# Designing a minibinder against an IS3 family transposase

The starting design is a minibinder of 63 residues, two helices joined by a loop, set against an IS3 family transposase from Pseudomonadota (possibly one domain of it). All structures and binding effects here are model predictions, not experimental findings.

Target: MSVKFNHELNRKGFKVSRKRLVSIMRKNGFYHKYHRKYVVTTDSNHNLARAENLVNREFNSFKVNEAWCGDITYIPTDEGWLYLASVVDLCSRCLVGYKFGATMDTDLICGTLLMAVKEEKTTVGTIFHSDRGSQYCSYQFQKLLKSKGFRCSMSRRGQCWDNAVAESFWATLKRECLPVNRKFSSRSEGIKKIINWISYYNGFRPHSSLGMLSLYQYRNRVLY

Starting binder: SDEELIELFNKFAPFHSRQFRELYDELFKKGGKLTKEDYEEFIEFMDKASDKLLEKFDKEEKK

The predicted pose of the binder on its target:
């Protein structure tokens, strides 16, 4: 198994030369200027809580890729905050998209959605659920959602508990992946550990709500 | 810069996730299981790849 896996990595050409790194950096060298800093999720005082609650109560009725949940957290490092945006499938509970950022901006959540759409198959009418944060309410993100055929669903403003799937995911990530002092020594250390942990979370971690199956095991049972 | 580092890893992350899912799906099709040892070997290879990315990035920053 390990010999075959090593051969697959080499055959797929994952080698990064210094020249290749510079090219990748230059092509994506846009520095996101910090427009706004959020240290907590939004506070909502609109009546969208009922719609969110219906989505939450019906999570087990969705098929894979019928409803997604997006959220952002921040992770402390000795070098400053590391923002992480996620997209979670409400059926399988798999993390289907994620991106890191130095700032919490609209480009972060747009890029996260695009990652998920590239890797998953959705149909017109797939639900995208989030809080009412300024990023998710932005014209740019709403236009992207419409262009990909999503239906927007939003929680009650300012109460993260209305988005129970995302809250559970963040709690698990922060409990299991962060160091004992709950702070990474650097952003790069944090990113490396979180990327590895996400693969563990999706494919190897047993989940008591699934009879100790991993999320990929459950997803495969539902799909096949 | 920190933003460049983050964007470099944002390209690595979907590659990491795709490689892991492909490994998992291939084993599932053959009736195999992903063992703890297979997972640990996968992570070891990906850590080496990310360490090379970070090492080259750090050298570029020192110029």
């Amino acid at each position: 198994m390990s010999v075959k896996f090593n051969h697959e990595l080499n055959r797929k050409g994952f080698k990064v030369s210094r020249k290749r790194l510079v090219s990748i950096m230059r092509k994506n060298g846009f520095y996101h200027k910090y427009h706004r800093k959020y240290v907590v999720t939004t506070d909502s005082n609109h009546n969208l809580a009922r719609a969110e609650n219906l989505v939450n109560r019906e999570f087990n009725s969705f098929k894979v890729n019928e409803a997604w949940c997006g959220d952002i957290t921040y992770i402390p490092t000795d070098e400053g905050w590391l923002y992480l945006a996620s997209v979670v499938d409400l059926c399988s509970r798999c993390l289907v998209g994620y991106k890191f950022g130095a700032t919490m901006d609209t480009d972060l959540i747009c890029g996260t959605l695009l990652m998920a759409v590239k890797e998953e198959k959705t149909t017109v009418g797939t639900i995208f659920h989030s809080d009412r944060g300024s990023q998710y309410c932005s014209y740019q993100f709403q236009k992207l959602l419409k262009s990909k055929g999503f239906r927007c669903s939003m929680s009650r403003r300012g109460q993260c508990w209305d988005n129970a799937v995302a809250e559970s995911f963040w709690a698990t990530l922060k409990r299991e992946c962060l160091p004992v002092n709950r702070k990474f020594s650097s952003r790069s250390e944090g990113i490396k550990k979180i990327i590895n942990w996400i693969s563990y979370y999706n494919g190897f971690r047993p989940h008591s709500s699934l009879g100790m199956l991993s999320l990929y095991q459950y997803r495969n049972r539902v799909l096949y | 810069s920190d933003e460049e580092l983050i964007e470099l890893f944002n390209k690595f992350a979907p590659f990491h996730s795709r490689q892991f899912r492909e490994l998992y799906d291939e084993l599932f099709k053959k009736g195999g299981k992903l063992t703890k040892e297979d997972y640990e070997e996968f992570i070891e290879f990906m850590d080496k790849a990310s360490d090379k990315l970070l090492e080259k990035f750090d050298k570029e920053e020192k110029k």

The first helix makes most of the contacts. Its Ile6 and Asn10 lie against the target strand around Phe100, His16 hydrogen-bonds to target Asn196 and Ser199, and Phe20 and Tyr24 rest on target Tyr216. The second helix runs past target Lys192, Asn196 and Tyr200.

## 1. Position 21

Tyrosine in place of binder Arg21 gives a large predicted loss. The arginine forms salt bridges with target Glu119 and Glu120 and lies against Tyr216. The mutant cannot be placed reliably, so its contacts are unknown, but removing a positive charge beside two carboxylates is a likely cause.

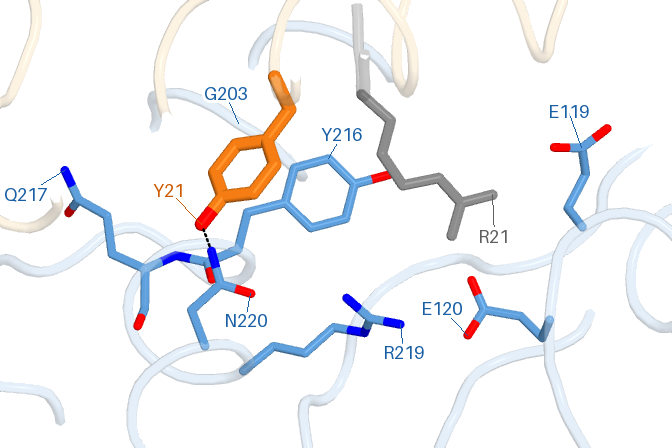
Tyrosine in place of Arg21 near target Glu119, Glu120 and Tyr216, with the old side chain gray, the new one orange and target residues blue. These views use one predicted model apiece and draw its polar contacts as dashes; the text counts only contacts that most of the models share.

## 2. Position 30

Asparagine in place of binder Lys30 leaves the prediction essentially unchanged. A glancing contact with target Lys4 gives way to packing against Lys12, and neither seems to matter much. The starting design remains the running best.

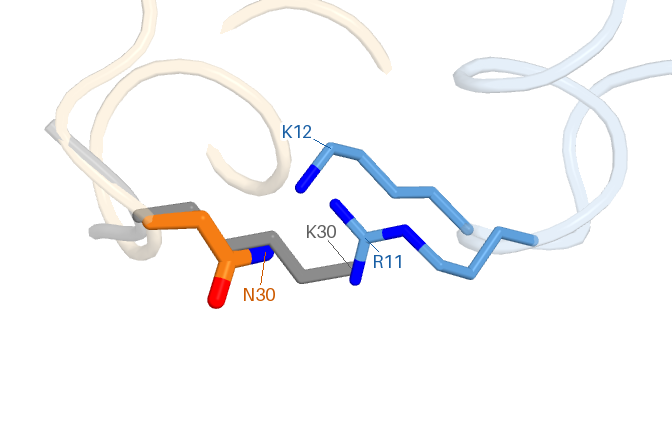
Asparagine in place of Lys30 near target Arg11 and Lys12, with the old binder overlaid on the new pose.

## 3. Position 17

Histidine in place of binder Ser17 is predicted to stabilize the complex, and this mutant becomes the running best. Serine hydrogen-bonds to target Tyr98, whereas the larger ring reaches Met115 and Glu119. The binder shifts, bringing its Tyr24 onto target Gly203 and breaking the bond from its Ala13 backbone to target Tyr98. Fuller packing probably outweighs the lost hydrogen bonds.

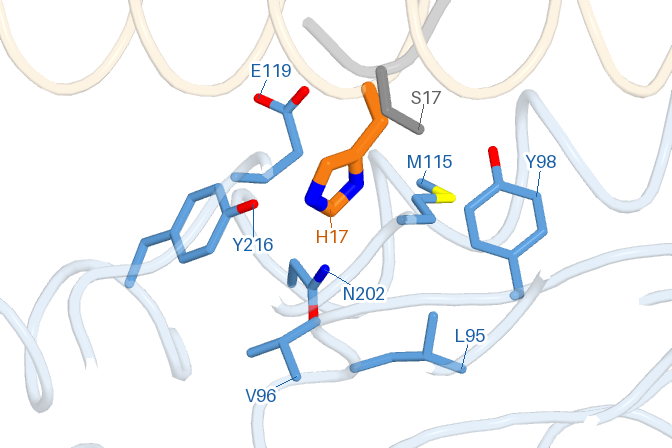
Histidine in place of Ser17 among target Tyr98, Met115 and Glu119.

## 4. Positions 2, 14, 39 and 40

This mutant has glutamate in place of binder Asp2, alanine in place of Pro14, phenylalanine in place of Tyr39 and glutamine in place of Glu40. It is superior by the score, and all four substitutions pass into the running best.

Glu2 keeps the salt bridge to target Arg187, and position 40 stays out of steady contact. Ala14 only grazes target Met115, which the proline leaned on, though alanine generally suits a helix better. Phe39 gives up a hydrogen bond to the backbone of target Asn196 and sits against Ser199 and Tyr200. In the adjusted pose, binder His17 hydrogen-bonds to target Tyr98. No single substitution can be given the credit.

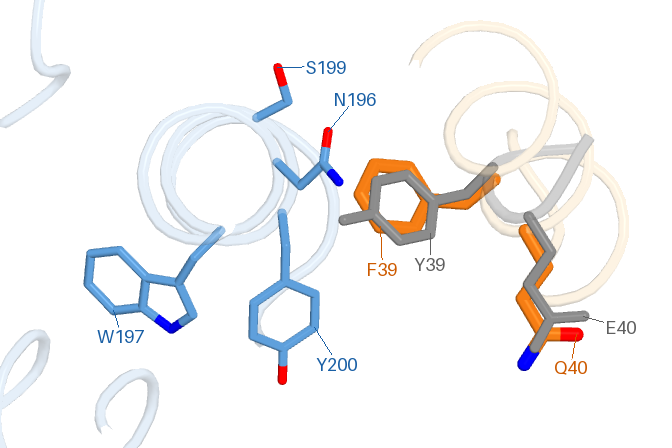
Phenylalanine in place of Tyr39 and glutamine in place of Glu40, near target Asn196, Ser199 and Tyr200.

## 5. Position 51

With glutamate in place of binder Asp51, there is no appreciable predicted change. The salt bridge to target Lys192 dwindles to a marginal contact, suggesting that this charge pair contributes little.

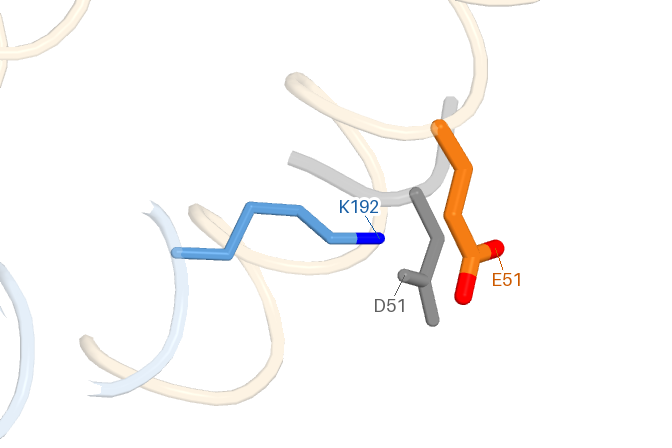
Glutamate in place of Asp51 beside target Lys192.

## 6. Position 50

Leucine in place of binder Ser50 is level with the running best by the score. Leucine lies against target Lys192, which serine hardly reaches. As the pose moves, however, binder His17 loses its bond to target Tyr98, so gains and losses may cancel.

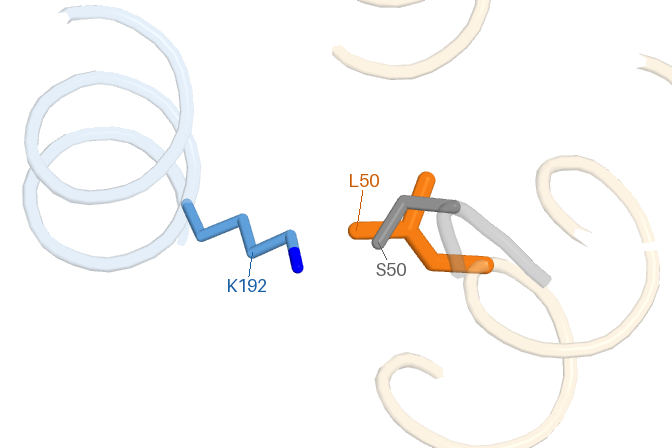
Leucine in place of Ser50 beside target Lys192.

## 7. Position 33

Glycine in place of binder Lys33 is predicted to be neutral. Neither residue makes lasting contact with the target from this loop position, and the accompanying shift in pose carries no evident cost.

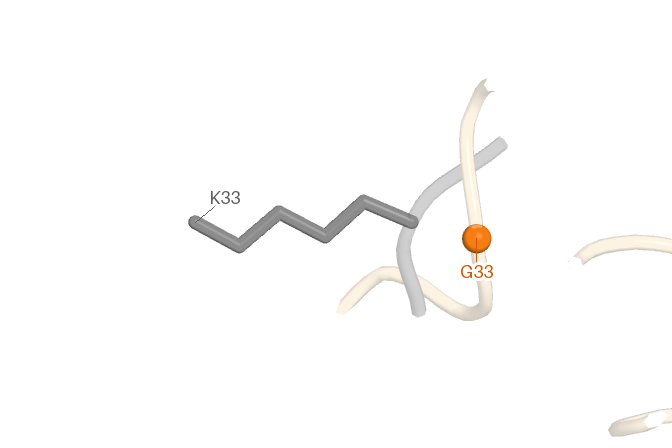
Glycine in place of Lys33, with the old binder overlaid on the new pose and no target residue close enough to draw.

## 8. Position 16

Glutamine in place of binder His16 brings neither a predicted gain nor a loss. Like histidine, it packs against target Ile195 and hydrogen-bonds to Asn196 and Ser199. The amide appears to be an adequate stand-in for the ring's polar nitrogens.

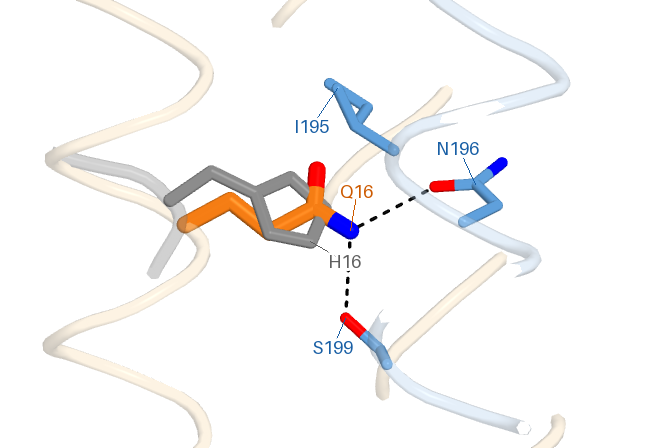
Glutamine in place of His16 against target Ile195, Asn196 and Ser199.

## 9. Position 9

Glutamate in place of binder Phe9 makes little difference to the prediction. It still lies against target Ser188 and Ile191 and adds a hydrogen bond to Ser188, which may compensate for the missing ring. The running best keeps phenylalanine.

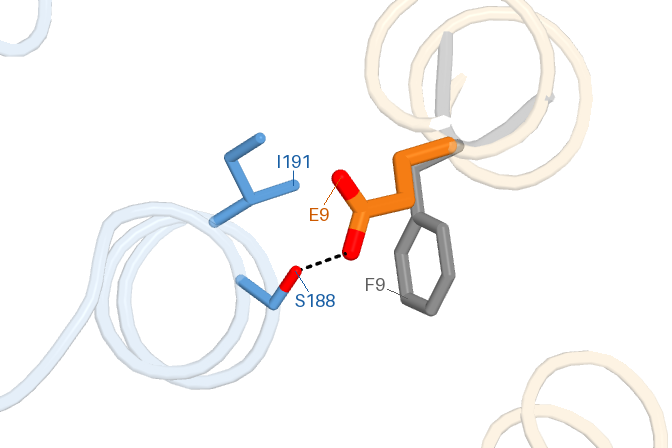
Glutamate in place of Phe9 near target Ser188 and Ile191, with the old binder overlaid on the new pose.

## 10. Positions 15, 21, 22 and 60

Here the binder has alanine in place of Phe15, tyrosine in place of Arg21, aspartate in place of Glu22 and isoleucine in place of Glu60. The predicted loss is large.

Ala15 loses the ring's packing on target Phe14, Ser17 and Arg18, and Asp22 loses a salt bridge to target Arg18. Ile60 stays against target Phe5. Tyr21 contacts target Tyr216, Arg219 and Asn220 but cannot replace the salt bridge to Glu120. Binder His16 also loses its hydrogen bonds. Tyr21 is a natural suspect, given its effect alone in the starting design, but the others may contribute.

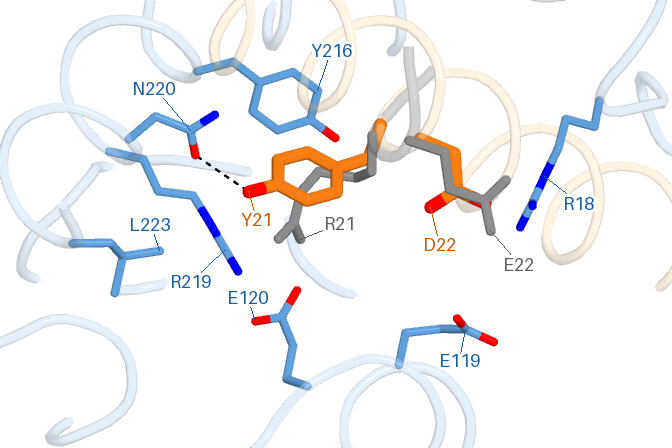
Tyrosine in place of Arg21 and aspartate in place of Glu22, near target Arg18, Glu120, Tyr216 and Asn220.

## 11. Positions 26, 27, 45 and 60

Aspartate in place of binder Glu26, methionine in place of Leu27, tyrosine in place of Phe45 and glutamine in place of Glu60 together leave predicted stability about where it was. None of the new residues holds a steady contact, although Leu27 had rested on target Phe30, Phe45 on target Leu21 and Ile24, and Glu60 on target Phe5. Packing against this N-terminal part of the target therefore seems dispensable.

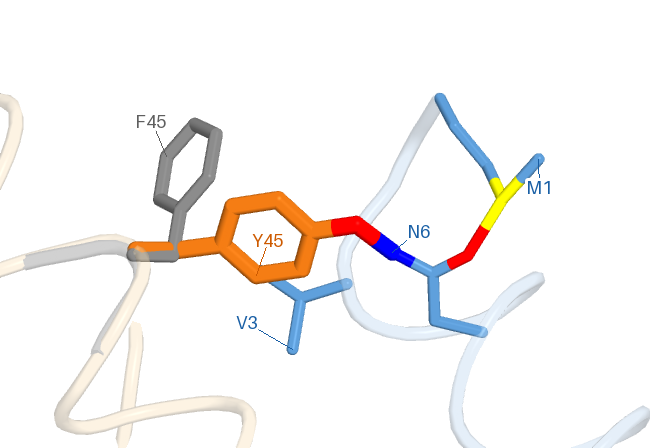
Tyrosine in place of Phe45 near target Met1, Val3 and Asn6, with the old binder overlaid on the new pose.

## 12. Positions 15, 16, 28 and 56

Tryptophan in place of binder Phe15, phenylalanine in place of His16, leucine in place of Phe28 and glycine in place of Lys56 are predicted to destabilize the complex severely.

Trp15 spreads across target Leu9, Val16 and Leu21. Phe16 leaves target Ile195, Asn196 and Ser199 for Leu21, Leu28 trades target Tyr224 for Gln217, and Gly56 loses target Phe5. Since glutamine is tolerated at position 16, a ring unable to hydrogen-bond there is a plausible culprit, though it is not tested alone.

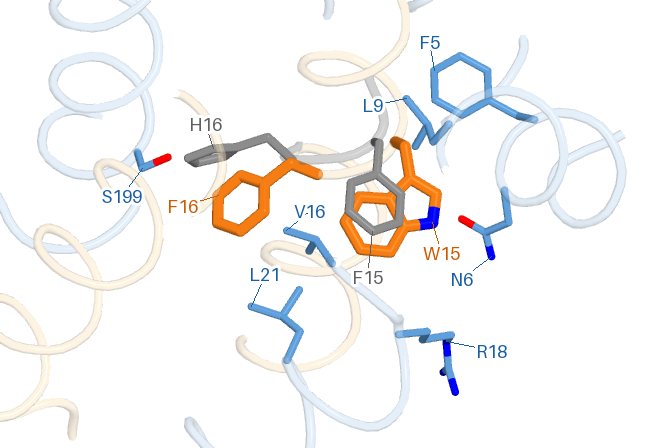
Tryptophan in place of Phe15 and phenylalanine in place of His16, near target Leu9, Arg18, Leu21 and Ser199.

## 13. Positions 19, 24, 28 and 39

With tyrosine in place of binder Gln19, valine in place of Tyr24, glutamate in place of Phe28 and glutamine in place of Phe39, the mutant is far inferior by the score.

Tyr19 moves from target Arg18 and Leu21 to Phe14. Val24 keeps target Tyr216 but loses Gly203, Glu28 exchanges packing on target Asn220 and Tyr224 for a hydrogen bond to Gln217, and Gln39 slides from target Ser199 toward Phe204. Stripping three aromatic rings from this face probably costs too much packing, but their shares cannot be separated.

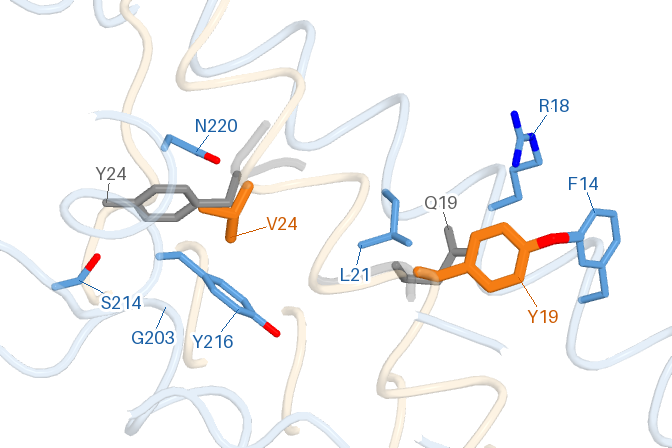
Tyrosine in place of Gln19 and valine in place of Tyr24, near target Phe14, Gly203 and Tyr216.

## 14. Position 17

Valine in place of binder His17 produces a large predicted loss. It still touches target Tyr98, but cannot hydrogen-bond to it and no longer reaches Met115 or Glu119. Histidine outperforms both serine and valine, which suggests that the site rewards a longer polar side chain.

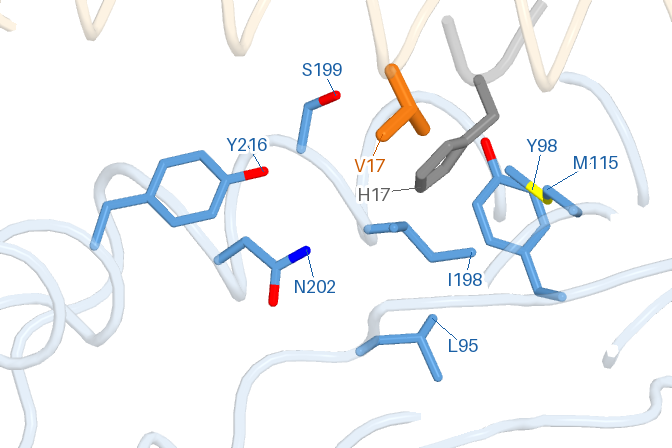
Valine in place of His17 near target Tyr98 and Met115.

## 15. Positions 2, 9, 21 and 33

Tyrosine in place of each of binder Glu2, Phe9 and Lys33, with leucine in place of Arg21, is predicted to destabilize the complex.

Tyr2 leans on target Glu79 and Arg187 without the old salt bridge, Tyr9 adds contact with target Lys192, and Tyr33 just brushes target Gln217. Leu21 packs against target Glu119 and Tyr216 but has no charge to offer Glu120. That fits the other losses involving position 21, without isolating the cause.

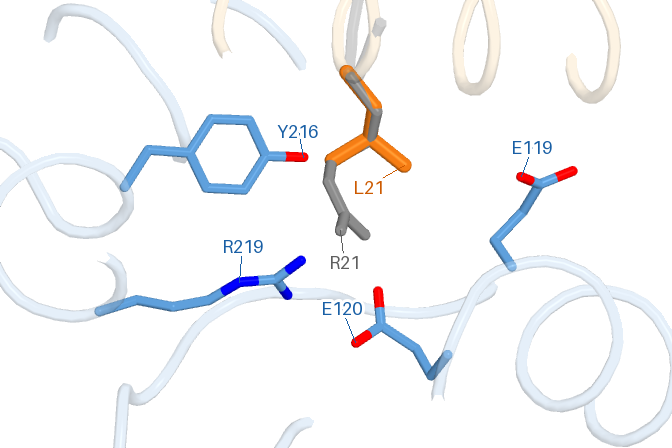
Leucine in place of Arg21 among target Glu119, Glu120, Tyr216 and Arg219.

## 16. Position 23

Isoleucine in place of binder Leu23 leaves the predicted binding much the same. Its contacts move from target Met25 and Phe30 to Phe14, apparently exchanging one hydrophobic surface for another.

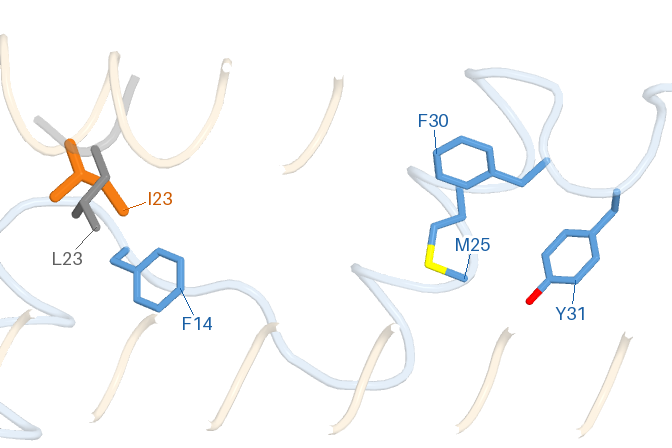
Isoleucine in place of Leu23 near target Phe14, Met25 and Phe30.

## What the predictions favor

The best design overall is mutant 4, which carries Glu2, Ala14, His17, Phe39 and Gln40. It is superior to the start by the score, and its interface is modelled with confidence.

Final binder: SEEELIELFNKFAAFHHRQFRELYDELFKKGGKLTKEDFQEFIEFMDKASDKLLEKFDKEEKK

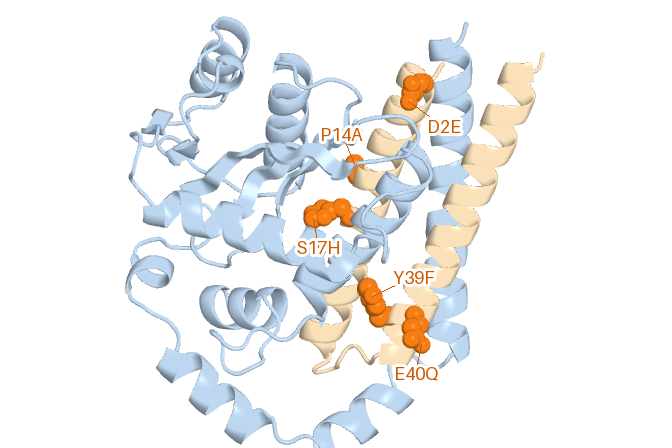
The final complex, with the target pale blue, the binder pale orange and the side chains that differ from the start as orange spheres.

The predictions favor a binder anchored by the middle of its first helix. The clearest preferences are histidine at position 17, spanning target Tyr98, Met115 and Glu119, and arginine at 21, facing target Glu120. At 16, either histidine or glutamine supplies hydrogen bonds to target Asn196 and Ser199. Aromatic residues at 24, 28 and 39 appear to suit the surface from target Ser199 to Tyr224, although that evidence comes from combined substitutions.

Binder positions 9, 23, 30, 33, 50 and 51 each tolerate a change, and extra packing on the target's N-terminal region shows no predicted benefit. The substitutions to avoid are those that put a short hydrophobic side chain at 17 or remove the positive charge at 21, and probably those that sacrifice hydrogen bonding at 16 or several aromatic rings at once.